# Editing a minibinder against a cyclophilin-like domain

The target was a cyclophilin-like domain-containing protein, and the sequence used may represent just one of its domains.

Target sequence: MRIRLTAGETVLNATLDDNAAARDFASLLPLTLQMNDLLKREKYGRLPRSLAAGGTPQFSYEIGHIAYWSPGPDIAVFYDHDGQSIPAPGIVILGEINSGADAFKKYDGTVDVTIEAVG

The starting minibinder, 68 residues long: DEEAIRIVREELGPNVYLLFSIKKDGRNIYYFRTTDSEFYAFDADEEGDGDLFQLTKEEINKVRDSIN

Structure prediction before any mutation:
């Protein structure tokens, strides 16, 4: 499934994975979230509810990953890599930005991100 | 460190999660977040005794910059 993330002038295309959590996330779209920065590596925002169980939680991430952090419950978008692993309970990868995730580096504070399904 | 996590959770409750740790001047400093986006440091000596204090987002970013 293809999605679009819009933050100010920045428009990024992304693709969701085929798992139950990603499908449940898609059912919430469109969303506009006020996203905060964590450690200059990710933007995160509170989801309106927890997602269905799906995928295997993991402790690693790559630039461009879109991930679910169940304790928030939060969505996270990784735009840089700090060399650290994600401690327990880890994250569930929902999908990834096709290219250009590093554009999020220009937003130091909070930013409103609209996430929507594409076509 | 599991012991640091246990101590911090006894003080702050179960909804606190380790981000990373550093070793500085013979001490271990453990950095945590809560589910409400609050940040804390647990500054432990080599025996695991230590102080817990709250950080701003700007403060934890400065720590991240110092280890990068």
């Amino acid at each position: 499934m293809r999605i679009r993330l819009t933050a100010g002038e920045t428009v990024l295309n992304a693709t969701l994975d085929d798992n139950a959590a990603a499908r449940d996330f898609a059912s919430l779209l469109p969303l506009t979230l006020q996203m905060n920065d964590l450690l200059k590596r990710e933007k995160y925002g509170r989801l309106p509810r927890s997602l269905a169980a799906g995928g295997t939680p993991q402790f690693s991430y790559e630039i461009g990953h879109i991930a679910y952090w169940s304790p928030g419950p939060d969505i996270a978008v990784f735009y840089d890599h700090d060399g650290q692993s994600i401690p327990a309970p880890g994250i569930v990868i929902l999908g990834e930005i096709n290219s250009g995730a590093d554009a999020f580096k220009k937003y130091d504070g909070t930013v409103d991100v609209t996430i929507e399904a594409v076509g | 460190d599991e012991e640091a996590i246990r101590i911090v959770r006894e003080e702050l409750g179960p909804n606190v999660y380790l981000l990373f740790s550093i070793k500085k001047d013979g001490r271990n400093i453990y950095y945590f977040r809560t589910t409400d986006s609050e940040f804390y440091a647990f500054d432990a000596d080599e025996e695991g005794d230590g102080d817990l204090f709250q950080l701003t987002k700007e403060e934890i970013n400065k720590v991240r910059d110092s280890i990068n």

The site on the target combined strands and loops. Its strands supplied the aromatic residues Y44 and W69, along with L38, R46 and D74. Its loops supplied L39, K40, P71 and a stretch from D80 to P89 containing acidic residues and prolines. The binder faced this surface with its own strands and its second helix.

Each trial edited the running best and was compared with it. All structures and binding effects described here came from computational prediction, and none was measured in a laboratory.

## The binder's first helix and the target's aromatic patch

The first trial made the edit E10K, reversing a charge in the binder's first helix, where E10 had no consistent contact with the target. With E10K, predicted binding held about steady. The lysine also stayed clear of the target, so the charge here probably mattered little to the interface. The edit was not kept.

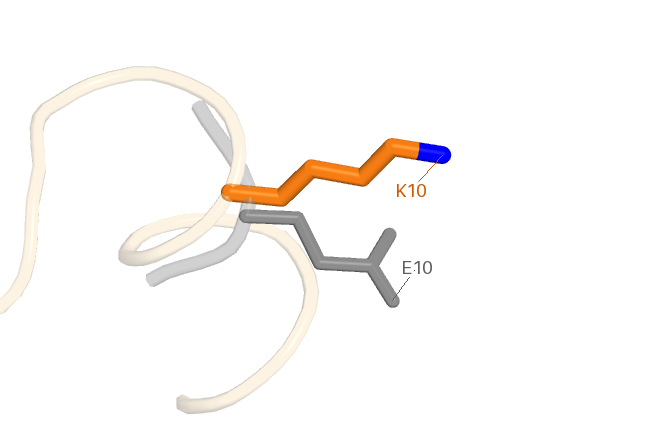
E10K is shown with no target residue near enough to draw; in the close-ups, the old side chain is gray, the new one orange and target residues blue. In every panel, a dashed line is a polar contact in that particular model; some don't hold up in repeat predictions, and the text doesn't count them.

The edit R33W fell in the binder's second strand, where R33 lay against the target's Y44 and W69 and formed a salt bridge with its D74. Under R33W, the computed affinity moved sharply downward, and the edit was dropped. The variant could not be placed on the target with confidence. Arginine can rest its flat, charged end against aromatic rings while pairing with an acid, and the likely trouble was that tryptophan offered a bulky flat surface without the charge.

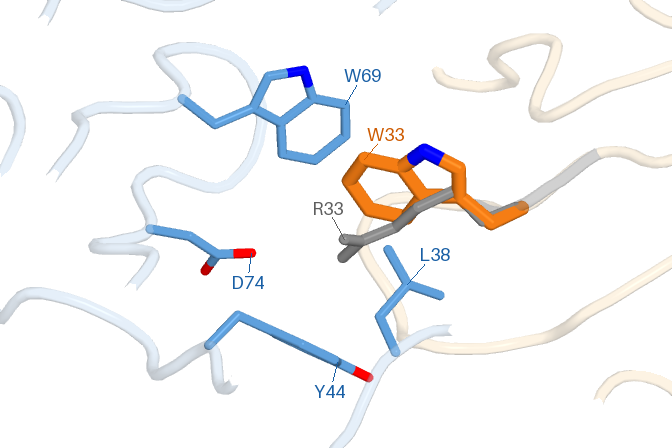
R33W is laid onto the earlier design's pose, beside target residues L38, Y44, W69 and D74.

Next came Y17H in the binder's first strand. The tyrosine had nestled against the target's W69, P71 and P89. Our calculations indicated that Y17H strongly disfavored complex formation, so tyrosine stayed. No reliable bound arrangement emerged. Aromatic rings pack well against proline and tryptophan, and the smaller, more polar histidine probably covered this patch less effectively.

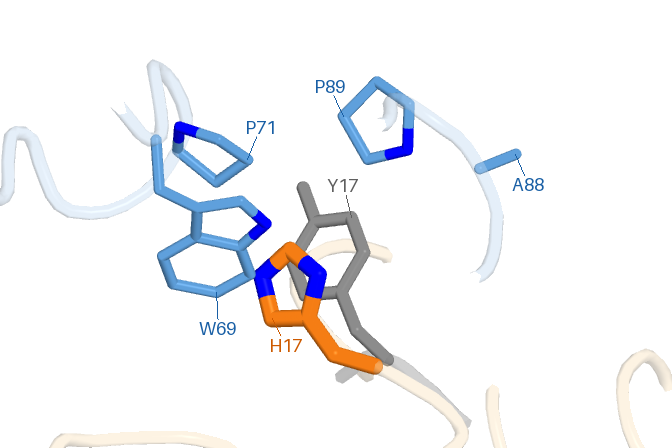
Y17H is overlaid on the earlier design's pose, with target residues W69, P71, A88 and P89.

## The second helix and the target's L39 loop

The edit N61Q added a methylene group to a side chain in the binder's second helix that rested against the target's K40. Once N61Q was applied, predicted binding went down, and the edit was discarded. The variant's position was too uncertain to assign new contacts. Since both residues carry an amide, the result suggested that the shorter reach of asparagine suited this spot.

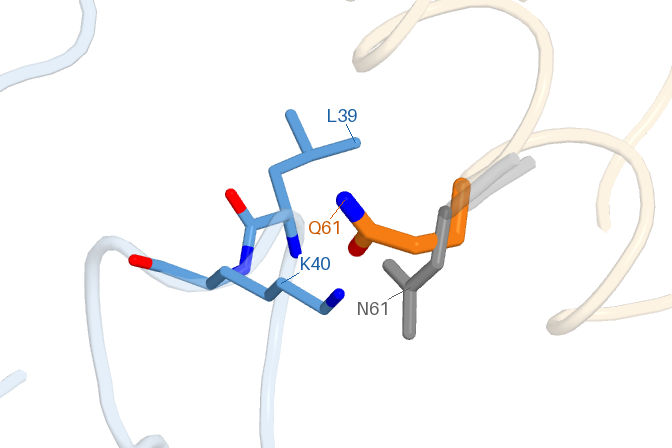
N61Q is shown with target residues L39 and K40.

One position earlier in that helix, I60M replaced an isoleucine that touched the target's L39. When I60M was introduced into the running best, modelled binding improved. Methionine still touched L39, and contacts appeared elsewhere: binder F20 met target Q84, binder K57 hydrogen-bonded to target N36, and binder N61 hydrogen-bonded to the backbone of target L39. The flexible, unbranched side chain may have let the helix settle more favorably against the target. I60M was carried forward.

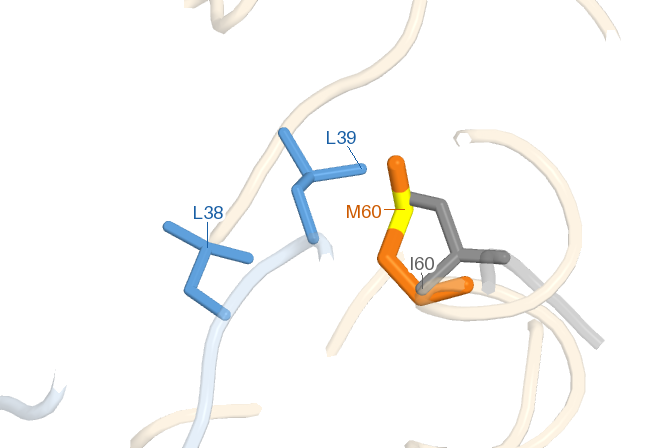
I60M is shown with target residues L38 and L39.

The edit R64E reversed a charge on the same helix. In the new running best, binder R64 hydrogen-bonded to the target's backbone at L39, K40 and H81, lay against its L39, K40 and D82, and formed a salt bridge with its D80. By the model's reckoning, the R64E variant was a far weaker binder than the running best, and it was rejected. It had no dependable pose. Glutamate cannot donate hydrogen bonds as arginine does, and it was probably also repelled by the target's D80 and D82.

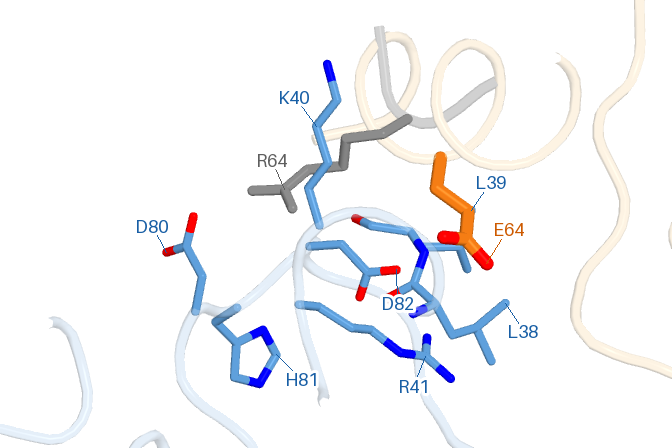
R64E is laid onto the earlier design's pose, among target residues L38, L39, K40, R41, D80, H81 and D82.

## The binder's strands and tail, facing target D74 to Q84

The edit R33S put a small polar residue in place of the binder arginine that contacted the target's Y44, W69 and D74. With R33S, predicted binding weakened greatly, and arginine was retained. The complex could not be modelled confidently. Serine presumably lacked both the reach to cover the rings and the charge to pair with the acid. Together with R33W, this suggested that size alone was not the issue.

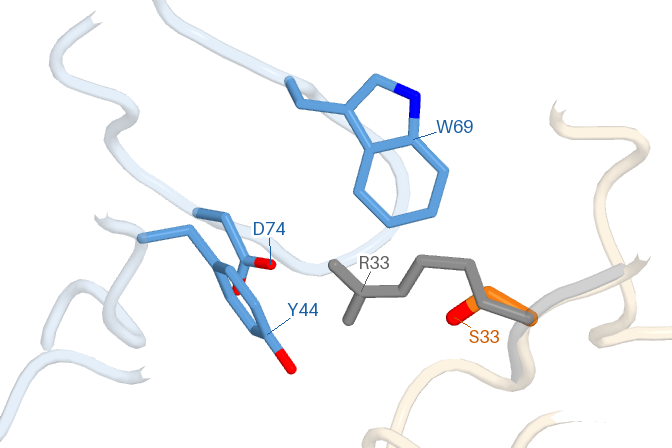
R33S is superimposed on the earlier design's pose, with target residues Y44, W69 and D74.

In the binder's first strand, F20K replaced a phenylalanine that touched the target's L39 and Q84. Under F20K, the predicted affinity fell steeply, and the edit was set aside. Yet the lysine still touched target L39 and made a salt bridge with target D82, while binder V63 gained a contact with that same leucine. The contact with target Q84 was gone. One plausible reading was that the new salt bridge could not repay the cost of drawing a charge out of water into a partly nonpolar space.

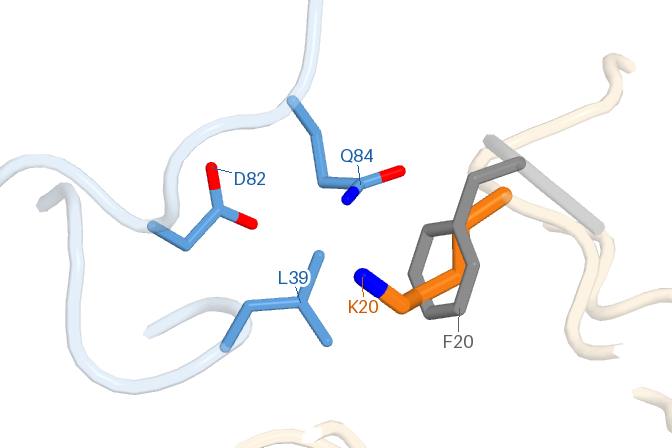
F20K is shown with target residues L39, D82 and Q84.

The edit F20E placed the opposite charge at that position, again removing the ring that met the target's L39 and Q84. Our calculations indicated that F20E heavily disfavored complex formation, leaving the running best unchanged. No trustworthy pose was found. With both charges faring badly, the position appeared to need a nonpolar side chain, and the nearby target D82 may have further penalized glutamate.

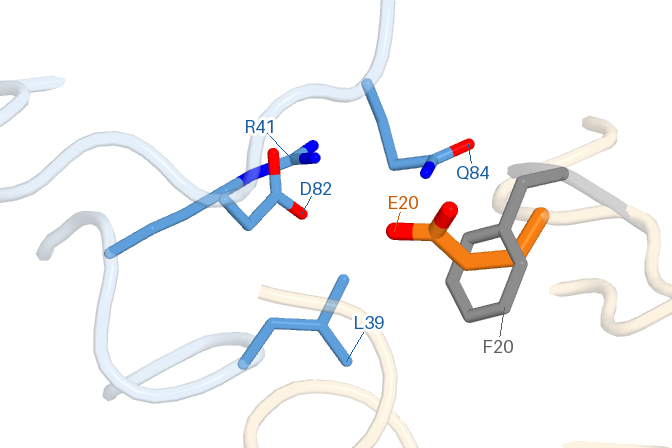
F20E is laid onto the earlier design's pose, near target residues L39, R41, D82 and Q84.

At the binder's C-terminus, N68D turned an amide into an acid where N68 only grazed the target's D82. With N68D applied, expected binding stayed roughly flat, and the edit was not adopted. The aspartate made the same glancing contact. Two neighboring acids might repel, but a residue at the end of a chain probably had enough freedom and exposure to water to soften the effect.

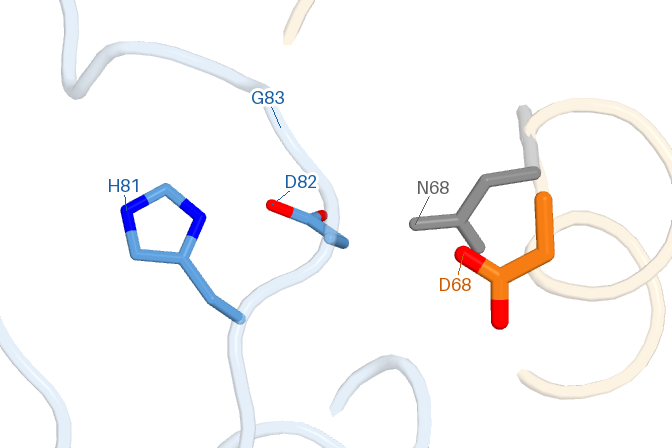
N68D is shown with target residues H81, D82 and G83.

The edit F20L exchanged the binder's aromatic ring beside target L39 and Q84 for a smaller aliphatic side chain. When F20L was introduced into the running best, predicted binding improved greatly. Leucine kept the contact with target Q84 but no longer touched L39. Elsewhere, binder V63 met target L39 and binder N61 gained a hydrogen bond to the backbone of target D37, while binder S37 lost its hydrogen bond to target Y44.

A compact, uncharged side chain may have allowed a closer fit of the second helix. The V63 contact was evidently not sufficient by itself, since it had also appeared with F20K. F20L joined I60M in the running best.

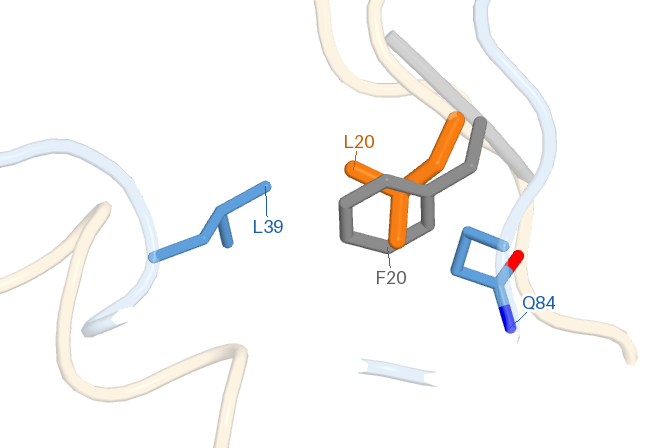
F20L is shown with target residues L39 and Q84.

## Charged residues around the target's K40

The edit R64I put a branched hydrocarbon into the binder's second helix. The arginine there still bonded to the target's backbone at L39, K40 and H81, paired with its D80, and leaned on its L39, K40 and D82. By the model's reckoning, the R64I variant bound far more weakly than the running best, and it was dropped. Its placement was uncertain. Because isoleucine brought no negative charge, repulsion could not explain both edits at this position, and the shared cause was more likely the loss of arginine's reach and polar bonds.

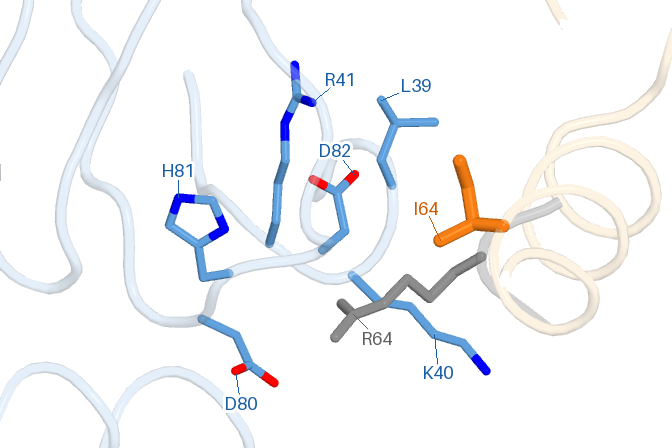
R64I is shown with target residues L39, K40, R41, D80, H81 and D82.

Next door, D65I replaced the binder aspartate that formed a salt bridge with the target's K40. With D65I, computed binding weakened severely, so aspartate stayed. Isoleucine found no lasting partner on the target. Binder N61 also lost its hydrogen bond to the backbone of target D37, and binder R64 stopped packing against target K40. The salt bridge may therefore have helped hold neighboring contacts in place.

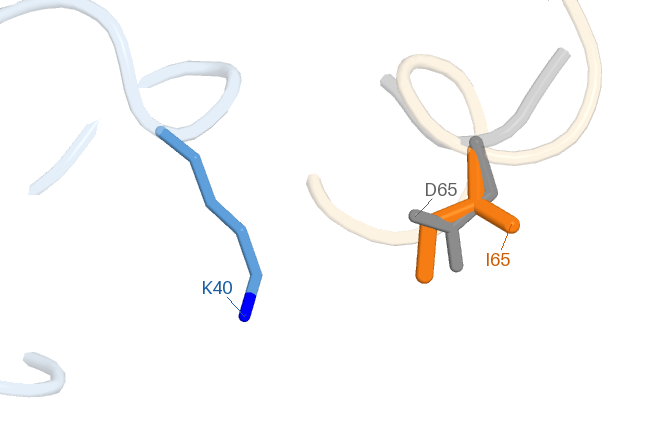
D65I is shown with target residue K40.

## Across the binder's sheet and an adjoining loop

The edit F53E introduced an acid into the binder's fourth strand, where F53 had no regular contact with the target. Under F53E, the predicted affinity hardly moved, and the edit was not kept. Glutamate likewise stayed out of the interface. A salt bridge between binder D36 and target R46 disappeared, for reasons the contacts did not explain, which hinted that this pair contributed little.

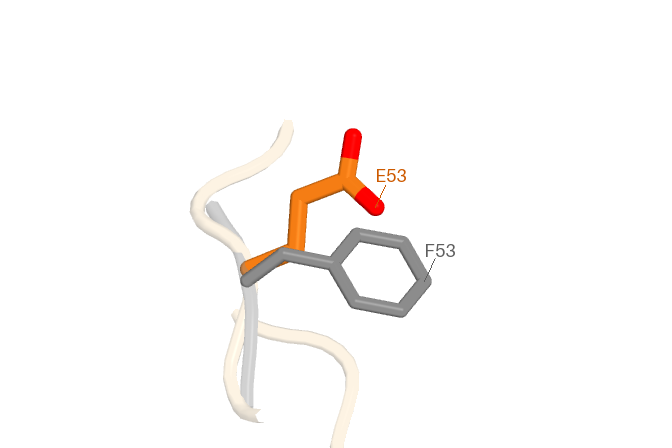
F53E is shown with no target residue close enough to be drawn.

In a binder loop, D36E lengthened the acid that paired with the target's R46. Our calculations indicated that D36E was about neutral toward complex formation, and the running best stood. Glutamate formed the same salt bridge, so the loop and the flexible target arginine probably absorbed the extra length.

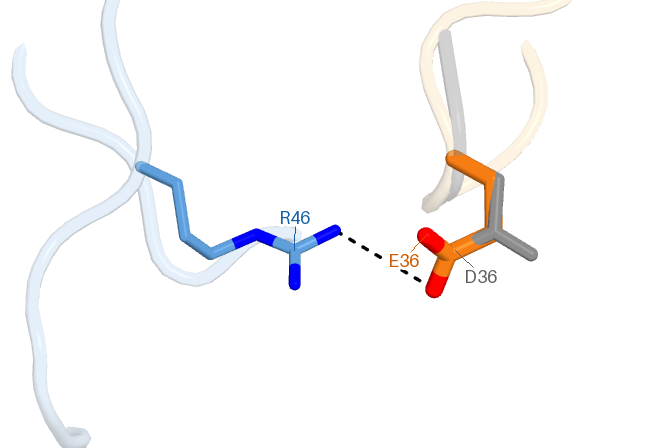
D36E is shown with target residue R46.

The edit L18M changed a leucine in the binder's first strand that rested on the target's P87. Once L18M was applied, modelled binding stayed essentially flat, and leucine was retained. Methionine only brushed the proline, which suggested that close packing here was a minor part of the interface.

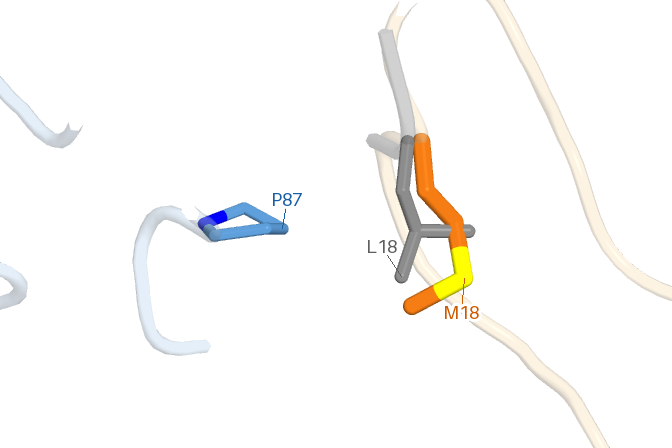
L18M is shown with target residue P87.

The edit R33Y placed a hydroxyl-bearing ring where the binder's arginine lay against target Y44 and W69 and paired with target D74. When R33Y was introduced into the running best, predicted binding declined sharply, and the edit was rejected. No convincing bound structure resulted. Tyrosine can stack and donate a hydrogen bond, but like tryptophan and serine it is uncharged, so the position probably depended on arginine's combination of charge and shape.

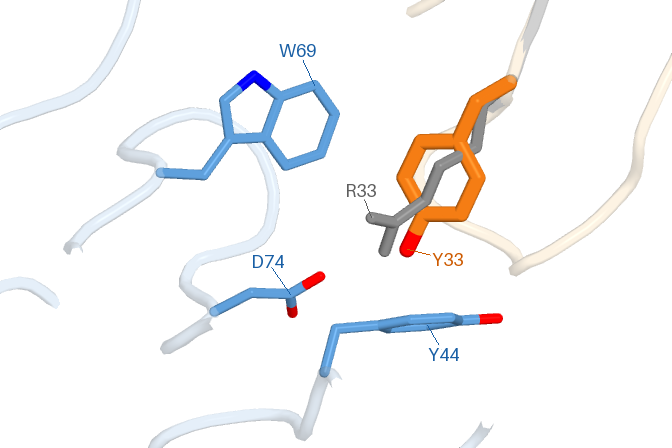
R33Y is laid onto the earlier design's pose, with target residues Y44, W69 and D74.

## The interface as a whole

The best design overall carried I60M and F20L. It was predicted to bind far better than the starting design, and its interface was modelled with confidence.

Final sequence: DEEAIRIVREELGPNVYLLLSIKKDGRNIYYFRTTDSEFYAFDADEEGDGDLFQLTKEEMNKVRDSIN

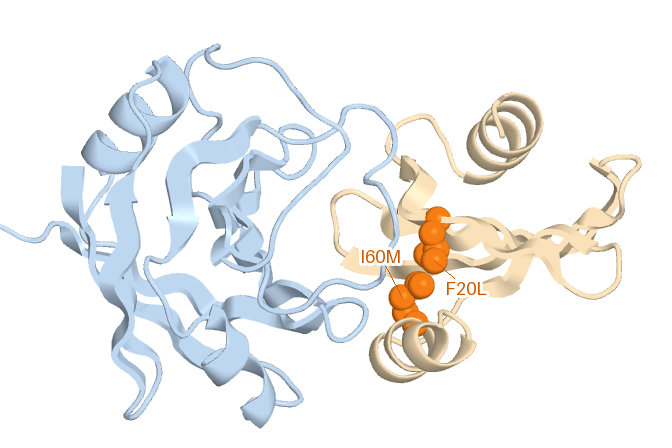
The whole final complex is shown with the target in pale blue, the binder in pale orange and the side chains changed by F20L and I60M as orange spheres.

The predictions favored a binder anchored by two arginines: R33 against the target's Y44, W69 and D74, and R64 reaching the target's loop backbones and D80. They also favored a large aromatic ring at binder position 17, over the target's W69 and neighboring prolines, a short amide at 61, and an acid at 65 to meet the target's K40. Near the target's L39 and Q84, they preferred nonpolar side chains of particular shapes, with leucine at binder position 20 and methionine at 60.

Binder positions 10, 18, 36, 53 and 68 tolerated the one edit tried at each. The changes to avoid, according to the predictions, were replacing either arginine, putting a charge of either sign at 20, shrinking the ring at 17 to histidine, lengthening the amide at 61, and trading the acid at 65 for a hydrocarbon.